Student: The target is an EF-hand domain-containing protein from Gigasporaceae, possibly just one domain of it, and the binder is a 65-residue minibinder.

Target sequence: MASKLSNEELKKIFNTFDNNGNGKLSYSEIESTVLRTYPEFSSRKKVIMRAYKQADGSKNGYIEIGEFGIFLDSLNHFYELYEIFQKIDKDHDGRINFDDFKKGRKVLKLIDLSEAELKAEFDKIDMNHGGLILFDEFCNYAIKRNIAAQVH

Starting design: MTKEEYEKLMAEKAKELKEKNKGKPVIPLLAKLMFYAYVKELKKASPEERKKIFKEYESNLKYLQ

Here is the predicted structure of the unmutated complex.
């Protein structure tokens, strides 16, 4: 996102979400405002929820003005990750199985791994060992991989 | 130009941004949210202030892109 908006502009946008004028946004206010404004997000509710969680609203259940810029940037970031997730999910069942993961290794920049190494990577992402990667697990992996790359 | 005419121009700008940004919905989402905020300012504005408010809206749409 080209996030060059001033704090004044961010506050104006924030106020379109803040129905009560109390300086805090609940998840319900965020979701309803996004969906009312851009109904095409109705198929992307997981993106909205993930961005809300990233912006620290889940610690007290609210997003305040100081966190709002993070919410907007996260919304853009997780929307892009959702598009990648859908490219890997070839059968479009909302889940990535190991076969999808192998076929998507080019997109994930894992092309140099053996099948055994890919399986180990898949199992690390599949935290509940359900045999399927969900969008939240994929997002956690994508974030951790960026952090690991920066260390190197 | 009336408040209603400026409101229509701002809505058209937001729609243009939406068409230009297929597959990138956060930009048109922000443009529409800003539209609602600026309409509130427009309704309070004197005739002298309306053009300034519209130009500010246009300028901020450029920063989104």

How does the binder sit?

Tutor: Mostly on its second helix. There, P25, V26, P28, L29, L30, L33 and M34 lie against a largely nonpolar stretch of the target that includes I13, F17, V34, Y38, F41, L72 and L75. Binder E41 and E56 form salt bridges with target K12, while binder Y38 and N60 hydrogen-bond to target E9. The first helix reaches target Y38 and E40 through K18. Every structure and binding outcome we discuss comes from a model, not a measurement.

Student: Each candidate is compared with the working design, the best so far. Is L30K a substitution I'd regret ordering?

Tutor: Probably; predicted binding gets much worse. L30, in the second helix, rests against target M1, I13 and L72, and with lysine no reliable complex emerges. Burying a charge among those greasy side chains is likely too costly.

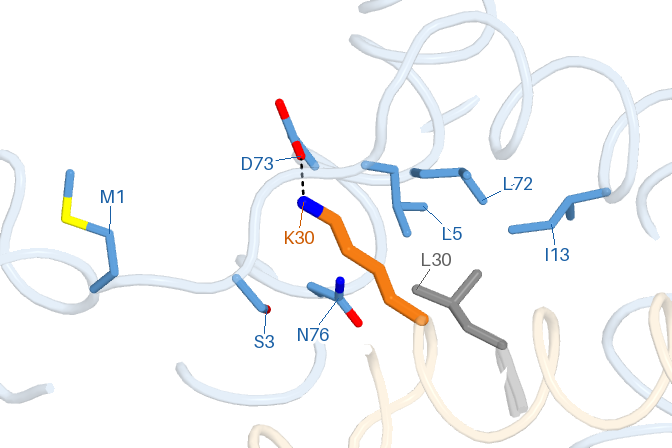
L30K near target M1, I13 and L72, with the old side chain gray, the new one orange and target residues blue. Here and below, any dashes link polar atoms that lie close in one sampled model; a bond that most other predictions lack is treated as absent in the text.

Student: With V26I, is binding tightened or loosened?

Tutor: Seemingly neither, in the model. Valine touches target M1, F41, L75 and N76, and isoleucine retains only L75 and N76. A similar branched, nonpolar residue appears tolerable, but the working design keeps valine.

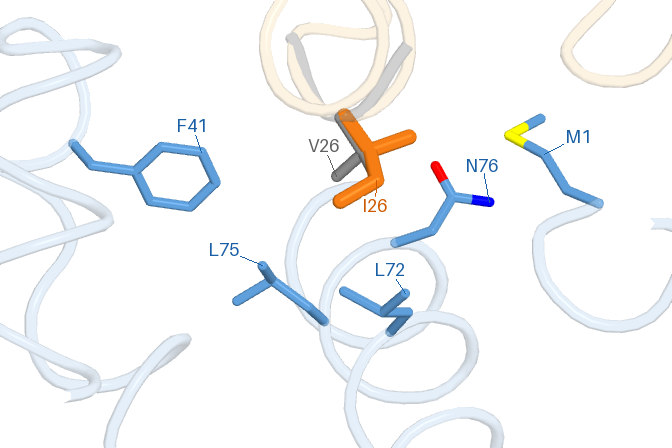
V26I beside target M1, F41, L75 and N76.

Student: Could L30V, L33V, A37K and E56D together cost the binder some grip?

Tutor: Yes, the predicted grip loosens greatly, and the binder finds no convincing placement. Shortening both leucines may leave gaps around target I13. Lysine at 37 would put a positive charge beside target K12, which the shorter aspartate at 56 might struggle to reach. Any of these could be responsible.

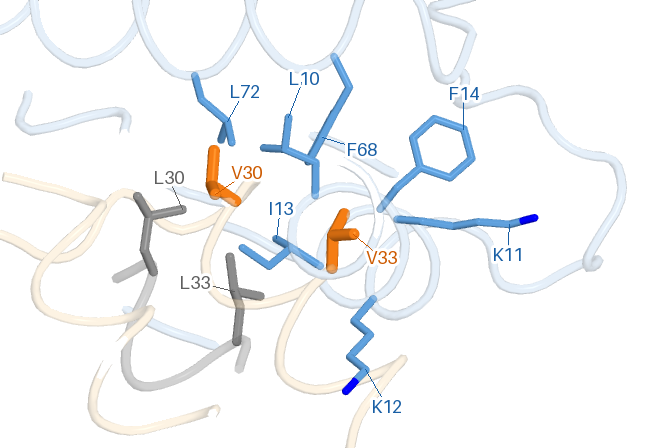
L30V and L33V laid onto the earlier design's pose, near target I13, F68 and L72.

Student: What consequence do P25L, P28W, M34W and L64M have for binding?

Tutor: It is predicted to weaken, and the docking becomes uncertain. Both prolines lie against target Y38, M34 against target I13, and L64 against target L5. Two bulky tryptophans may crowd the interface, though their effects can't be separated from the rest.

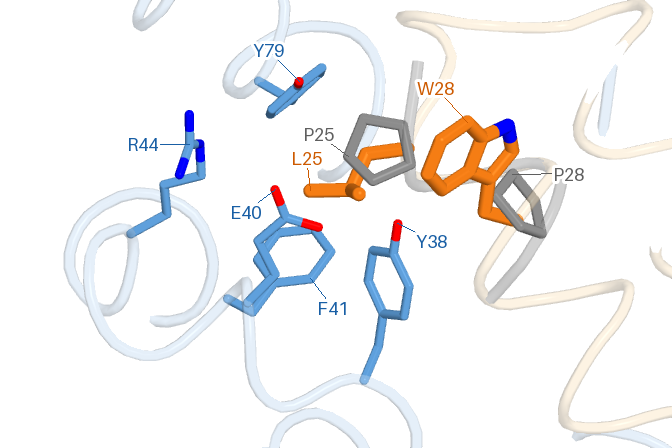
P25L and P28W near target Y38, F41 and Y79.

Student: Rate A37M: helps, hurts, or neutral?

Tutor: It hurts badly in the prediction, leaving no dependable pose. A37 sits on the second helix against target K12. Alanine lets a helix approach closely, so I infer there is little room for a long side chain.

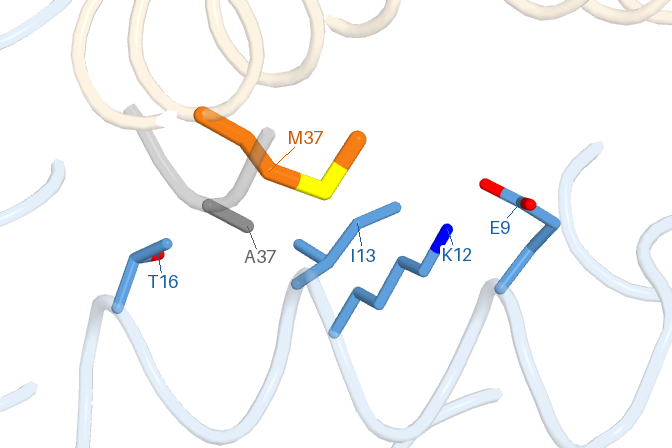
A37M beside target E9, K12, I13 and T16.

Student: Would I regret ordering K18R, E41D, Y63F and L64N together?

Tutor: Probably; computed binding is far worse, with no trustworthy arrangement. K18 and E41 pair with target E40 and K12, and the replacements keep the charges but alter the reach. Y63 only grazes the target, while asparagine takes away L64's nonpolar contact with target L5. No single culprit stands out.

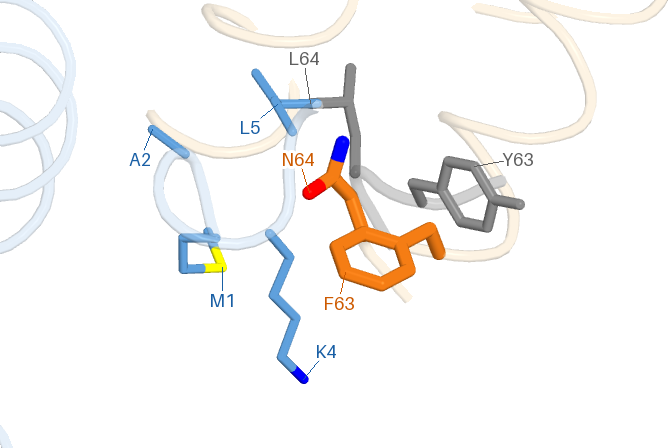
Y63F and L64N near target K4 and L5.

Student: Do A14F, P28V, K62E and Y63R tighten or loosen binding?

Tutor: They tighten it, by the look of the prediction, and all four enter the working design. Positions 14 and 62 have no lasting target contact before or after. V28 rests on target Y38 as proline did, and R63 brushes target K4, L5 and now S6. Binder K18, P25 and A37 even lose some packing. The contacts don't explain the gain, and no one substitution can claim it.

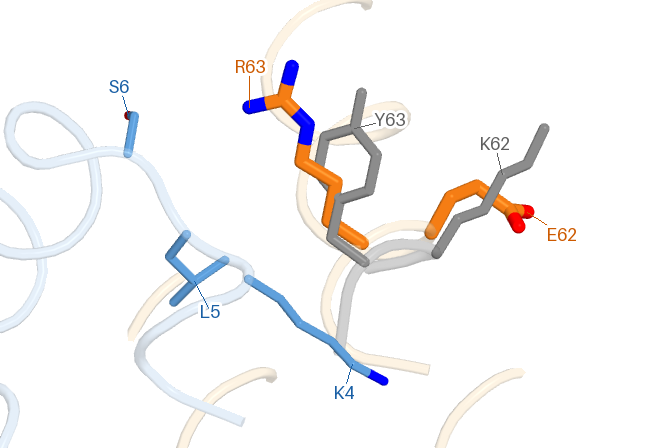
K62E and Y63R near target K4, L5 and S6.

Student: Could L29F cost some grip?

Tutor: Yes, the modelled grip loosens. Leucine lies on target V34 and T37, and phenylalanine also reaches Y38 and L75. Meanwhile binder V26 trades target L75 for Y79, and binder L30 loses target I13. The ring may win its contacts by displacing its neighbors.

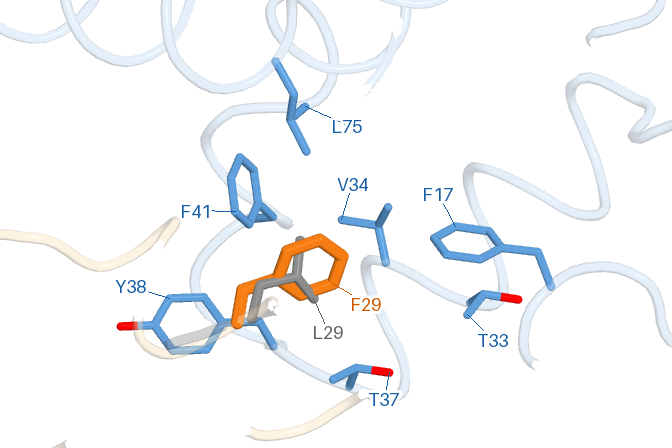
L29F among target V34, T37, Y38 and L75.

Student: What do V28I, L33D, R63Y and L64N do to binding?

Tutor: It becomes much weaker in the prediction, with no credible complex. My suspect is L33D, which puts a negative charge where leucine covers target I13, F17 and T37. But the other three also alter contacts, at target Y38 and around L5, so that remains a guess.

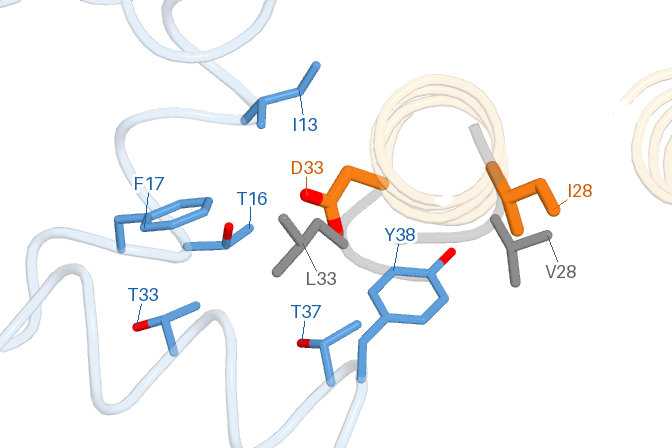
V28I and L33D near target I13, F17, T37 and Y38.

Student: How would you rate V26H?

Tutor: It hurts predicted binding. Histidine keeps target M1 and N76 but gives up F41 and L75, and binder Y38 loses a hydrogen bond to target K12. Isoleucine also gave up F41 without harm, so the flat, polar ring may simply suit the surface around L75 less well.

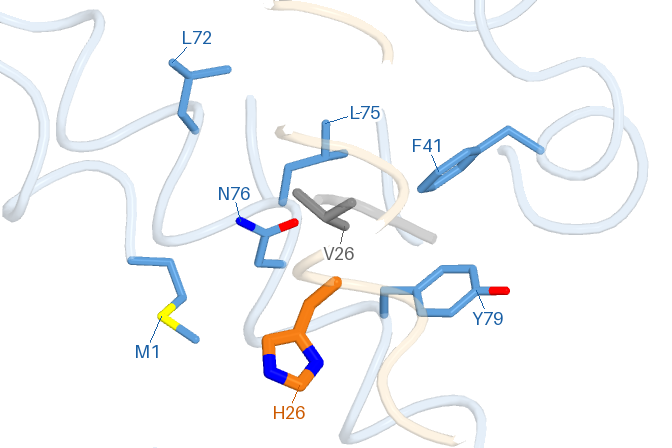
V26H beside target M1, F41, L75 and N76.

Student: Is L33M one I'd regret ordering?

Tutor: Probably; predicted binding gets worse. Methionine keeps leucine's contacts with target I13, F17 and T37 and adds V34, so lost contacts aren't the explanation. Perhaps branched leucine fits more snugly and gives up less freedom of movement on binding.

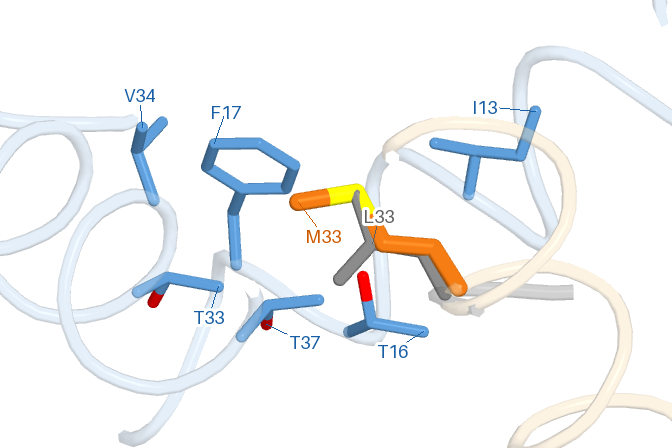
L33M among target I13, F17, V34 and T37.

Student: With I27V, is binding tightened or loosened?

Tutor: Neither, as computed. Both side chains touch target M1 from the second helix, although binder V26 loses its own contact there. The extra carbon seems to matter little, and I27 stays.

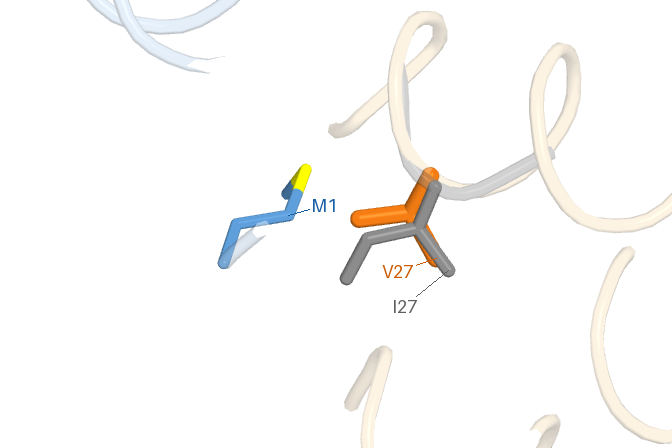
I27V beside target M1.

Student: Could Y36F weaken the grip?

Tutor: No, the predicted grip stays about as before. Tyrosine only skims target T37, and phenylalanine makes no consistent contact, so the hydroxyl appears dispensable. The working design is unchanged.

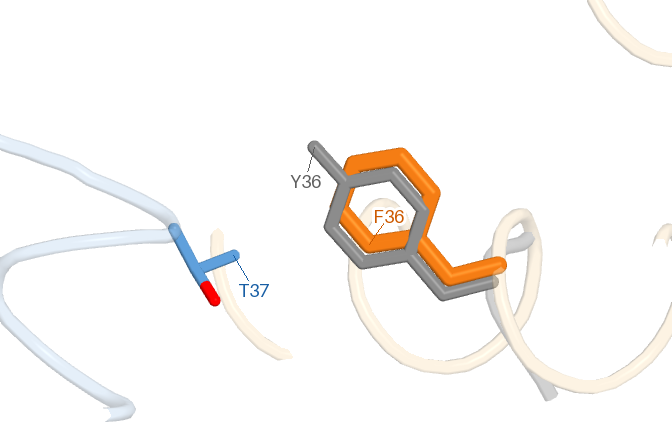
Y36F near target T37.

Student: What consequence do V26N, K32E, M34N and E41L have?

Tutor: Modelled binding becomes weaker, and the binder shifts. N26 exchanges valine's partners for target L72, and N34 keeps target I13 but loses L5 and E9. L41 still touches target K12 but cannot form a salt bridge. E32 does gain one, with target R36, yet the combination apparently gives up more than it recovers.

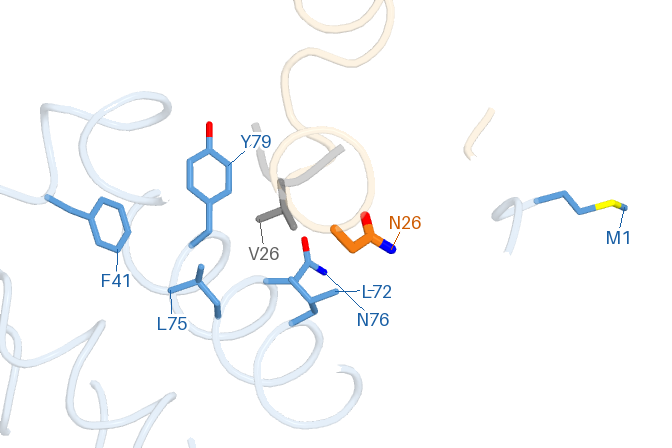
V26N near target F41, L72, L75 and N76.

Student: Rate F14L, V26K, I27T and E41L as a set.

Tutor: They hurt predicted binding severely, and no pose is convincing. F14 has no regular target contact, but lysine and threonine bring charge and polarity toward target L75 and M1, and the salt bridge from E41 to target K12 is removed. The blame can't be divided.

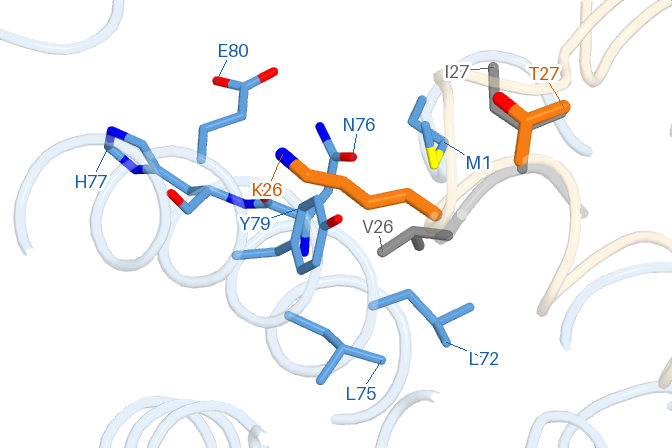
V26K and I27T laid onto the earlier design's pose, near target M1, L75 and N76.

Student: Would I regret ordering P25M?

Tutor: No, it improves predicted binding and joins the working design. At the start of the second helix, proline touches target Y38 and Y79. Methionine extends to E40, F41 and R44 too, and the binder backbone at 23 and 25 now hydrogen-bonds to target Y79. A long, flexible side chain plausibly fills space among those aromatic rings. Binder L30 loses target I13 here as well, so that loss alone needn't be harmful.

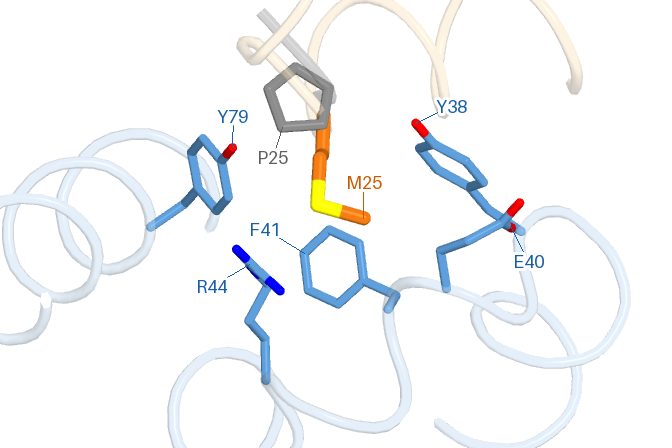
P25M among target Y38, E40, F41, R44 and Y79.

Student: With M25 in place, does I27V tighten or loosen binding?

Tutor: Again seemingly neither, in the model. The contact with target M1 fades to a light touch, suggesting it contributes little. Isoleucine remains.

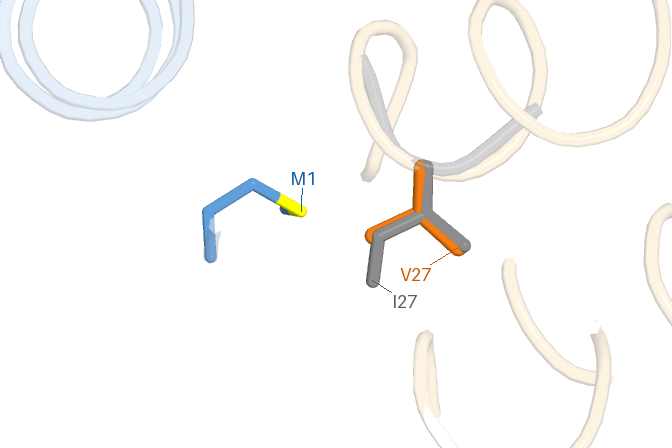
I27V next to target M1.

Student: Could N60Y cost the binder some grip?

Tutor: No, the predicted grip tightens, and Y60 is carried forward. Asparagine, in the third helix, hydrogen-bonds to target E9, whereas tyrosine lies against both E9 and L5. Binder Y38 also loses its hold on E9, but binder R63 now forms a salt bridge with it and hydrogen-bonds to the backbone of target K4. The gain may come from broader packing together with this new charge pairing.

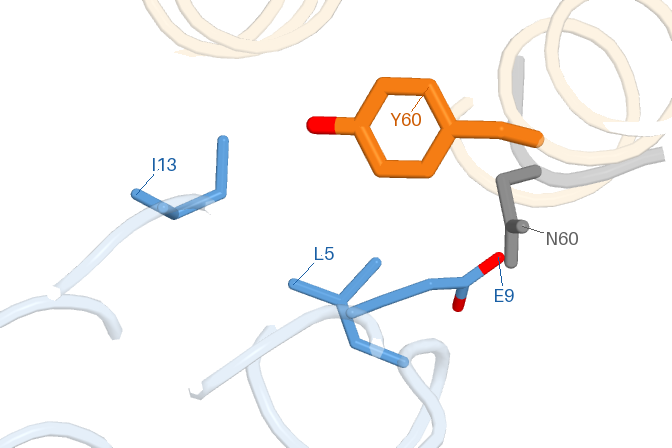
N60Y near target L5, E9 and I13.

Student: What consequence does V28Y have?

Tutor: Binding is predicted to weaken, so valine stays. Either residue rests on target Y38. With tyrosine, some packing appears elsewhere, but binder L29 loses target Y38, L33 loses target I13, and R63 loses its bond to the target backbone. The large ring may nudge the binder out of its seat.

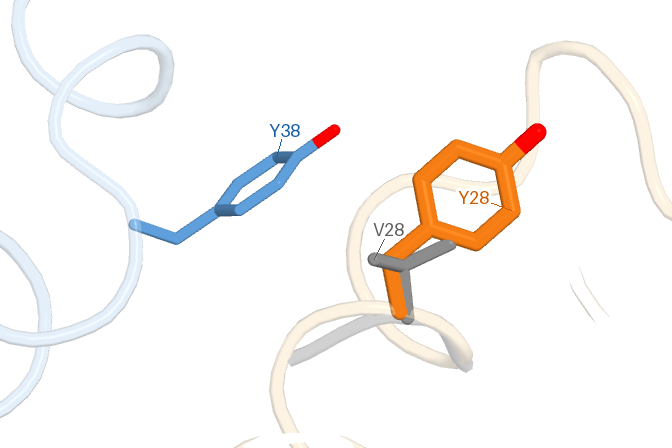
V28Y beside target Y38.

Student: Which design comes out best overall?

Tutor: The one carrying A14F, P25M, P28V, N60Y, K62E and Y63R. It is predicted to bind far better than the start, with a confidently modelled interface.

Final design: MTKEEYEKLMAEKFKELKEKNKGKMVIVLLAKLMFYAYVKELKKASPEERKKIFKEYESYLERLQ

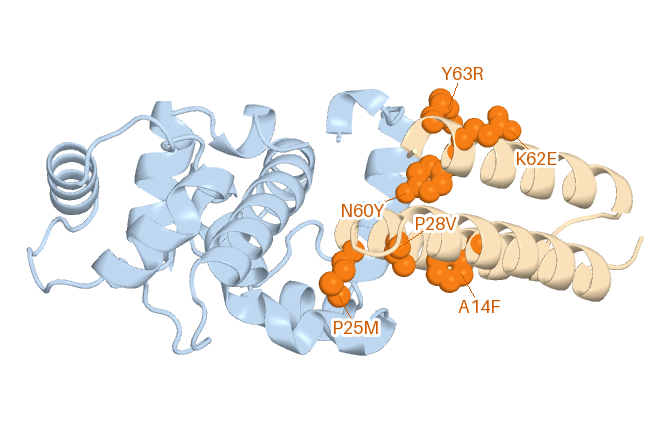
The whole final complex, with the target pale blue, the binder pale orange and side chains that differ from the start as orange spheres.

Student: So what does this target want from a binder?

Tutor: The predictions favor a closely fitted, nonpolar face on the second helix. That means methionine at 25 among target Y38, F41 and Y79, valine or isoleucine at 26 against target L75, and compact valine at 28. Leucine is favored at 29, 30 and 33, along the surface formed by target M1, I13, F17, V34 and T37, with small alanine at 37.

Around that face, the best design pairs binder E41 with target K12 and binder R63 with target E9, while tyrosine at 60 covers target L5 and E9. The evidence for E41 and R63 is less direct, since neither is changed alone. Positions 27 and 36 tolerate conservative changes.

The predictions argue against charge at 30, histidine at 26, large rings at 28 or 29, and methionine at 33 or 37. Added bulk is favored at 25 and 60, near the ends of the interface, but in the middle, touching more of the target can still mean weaker predicted binding.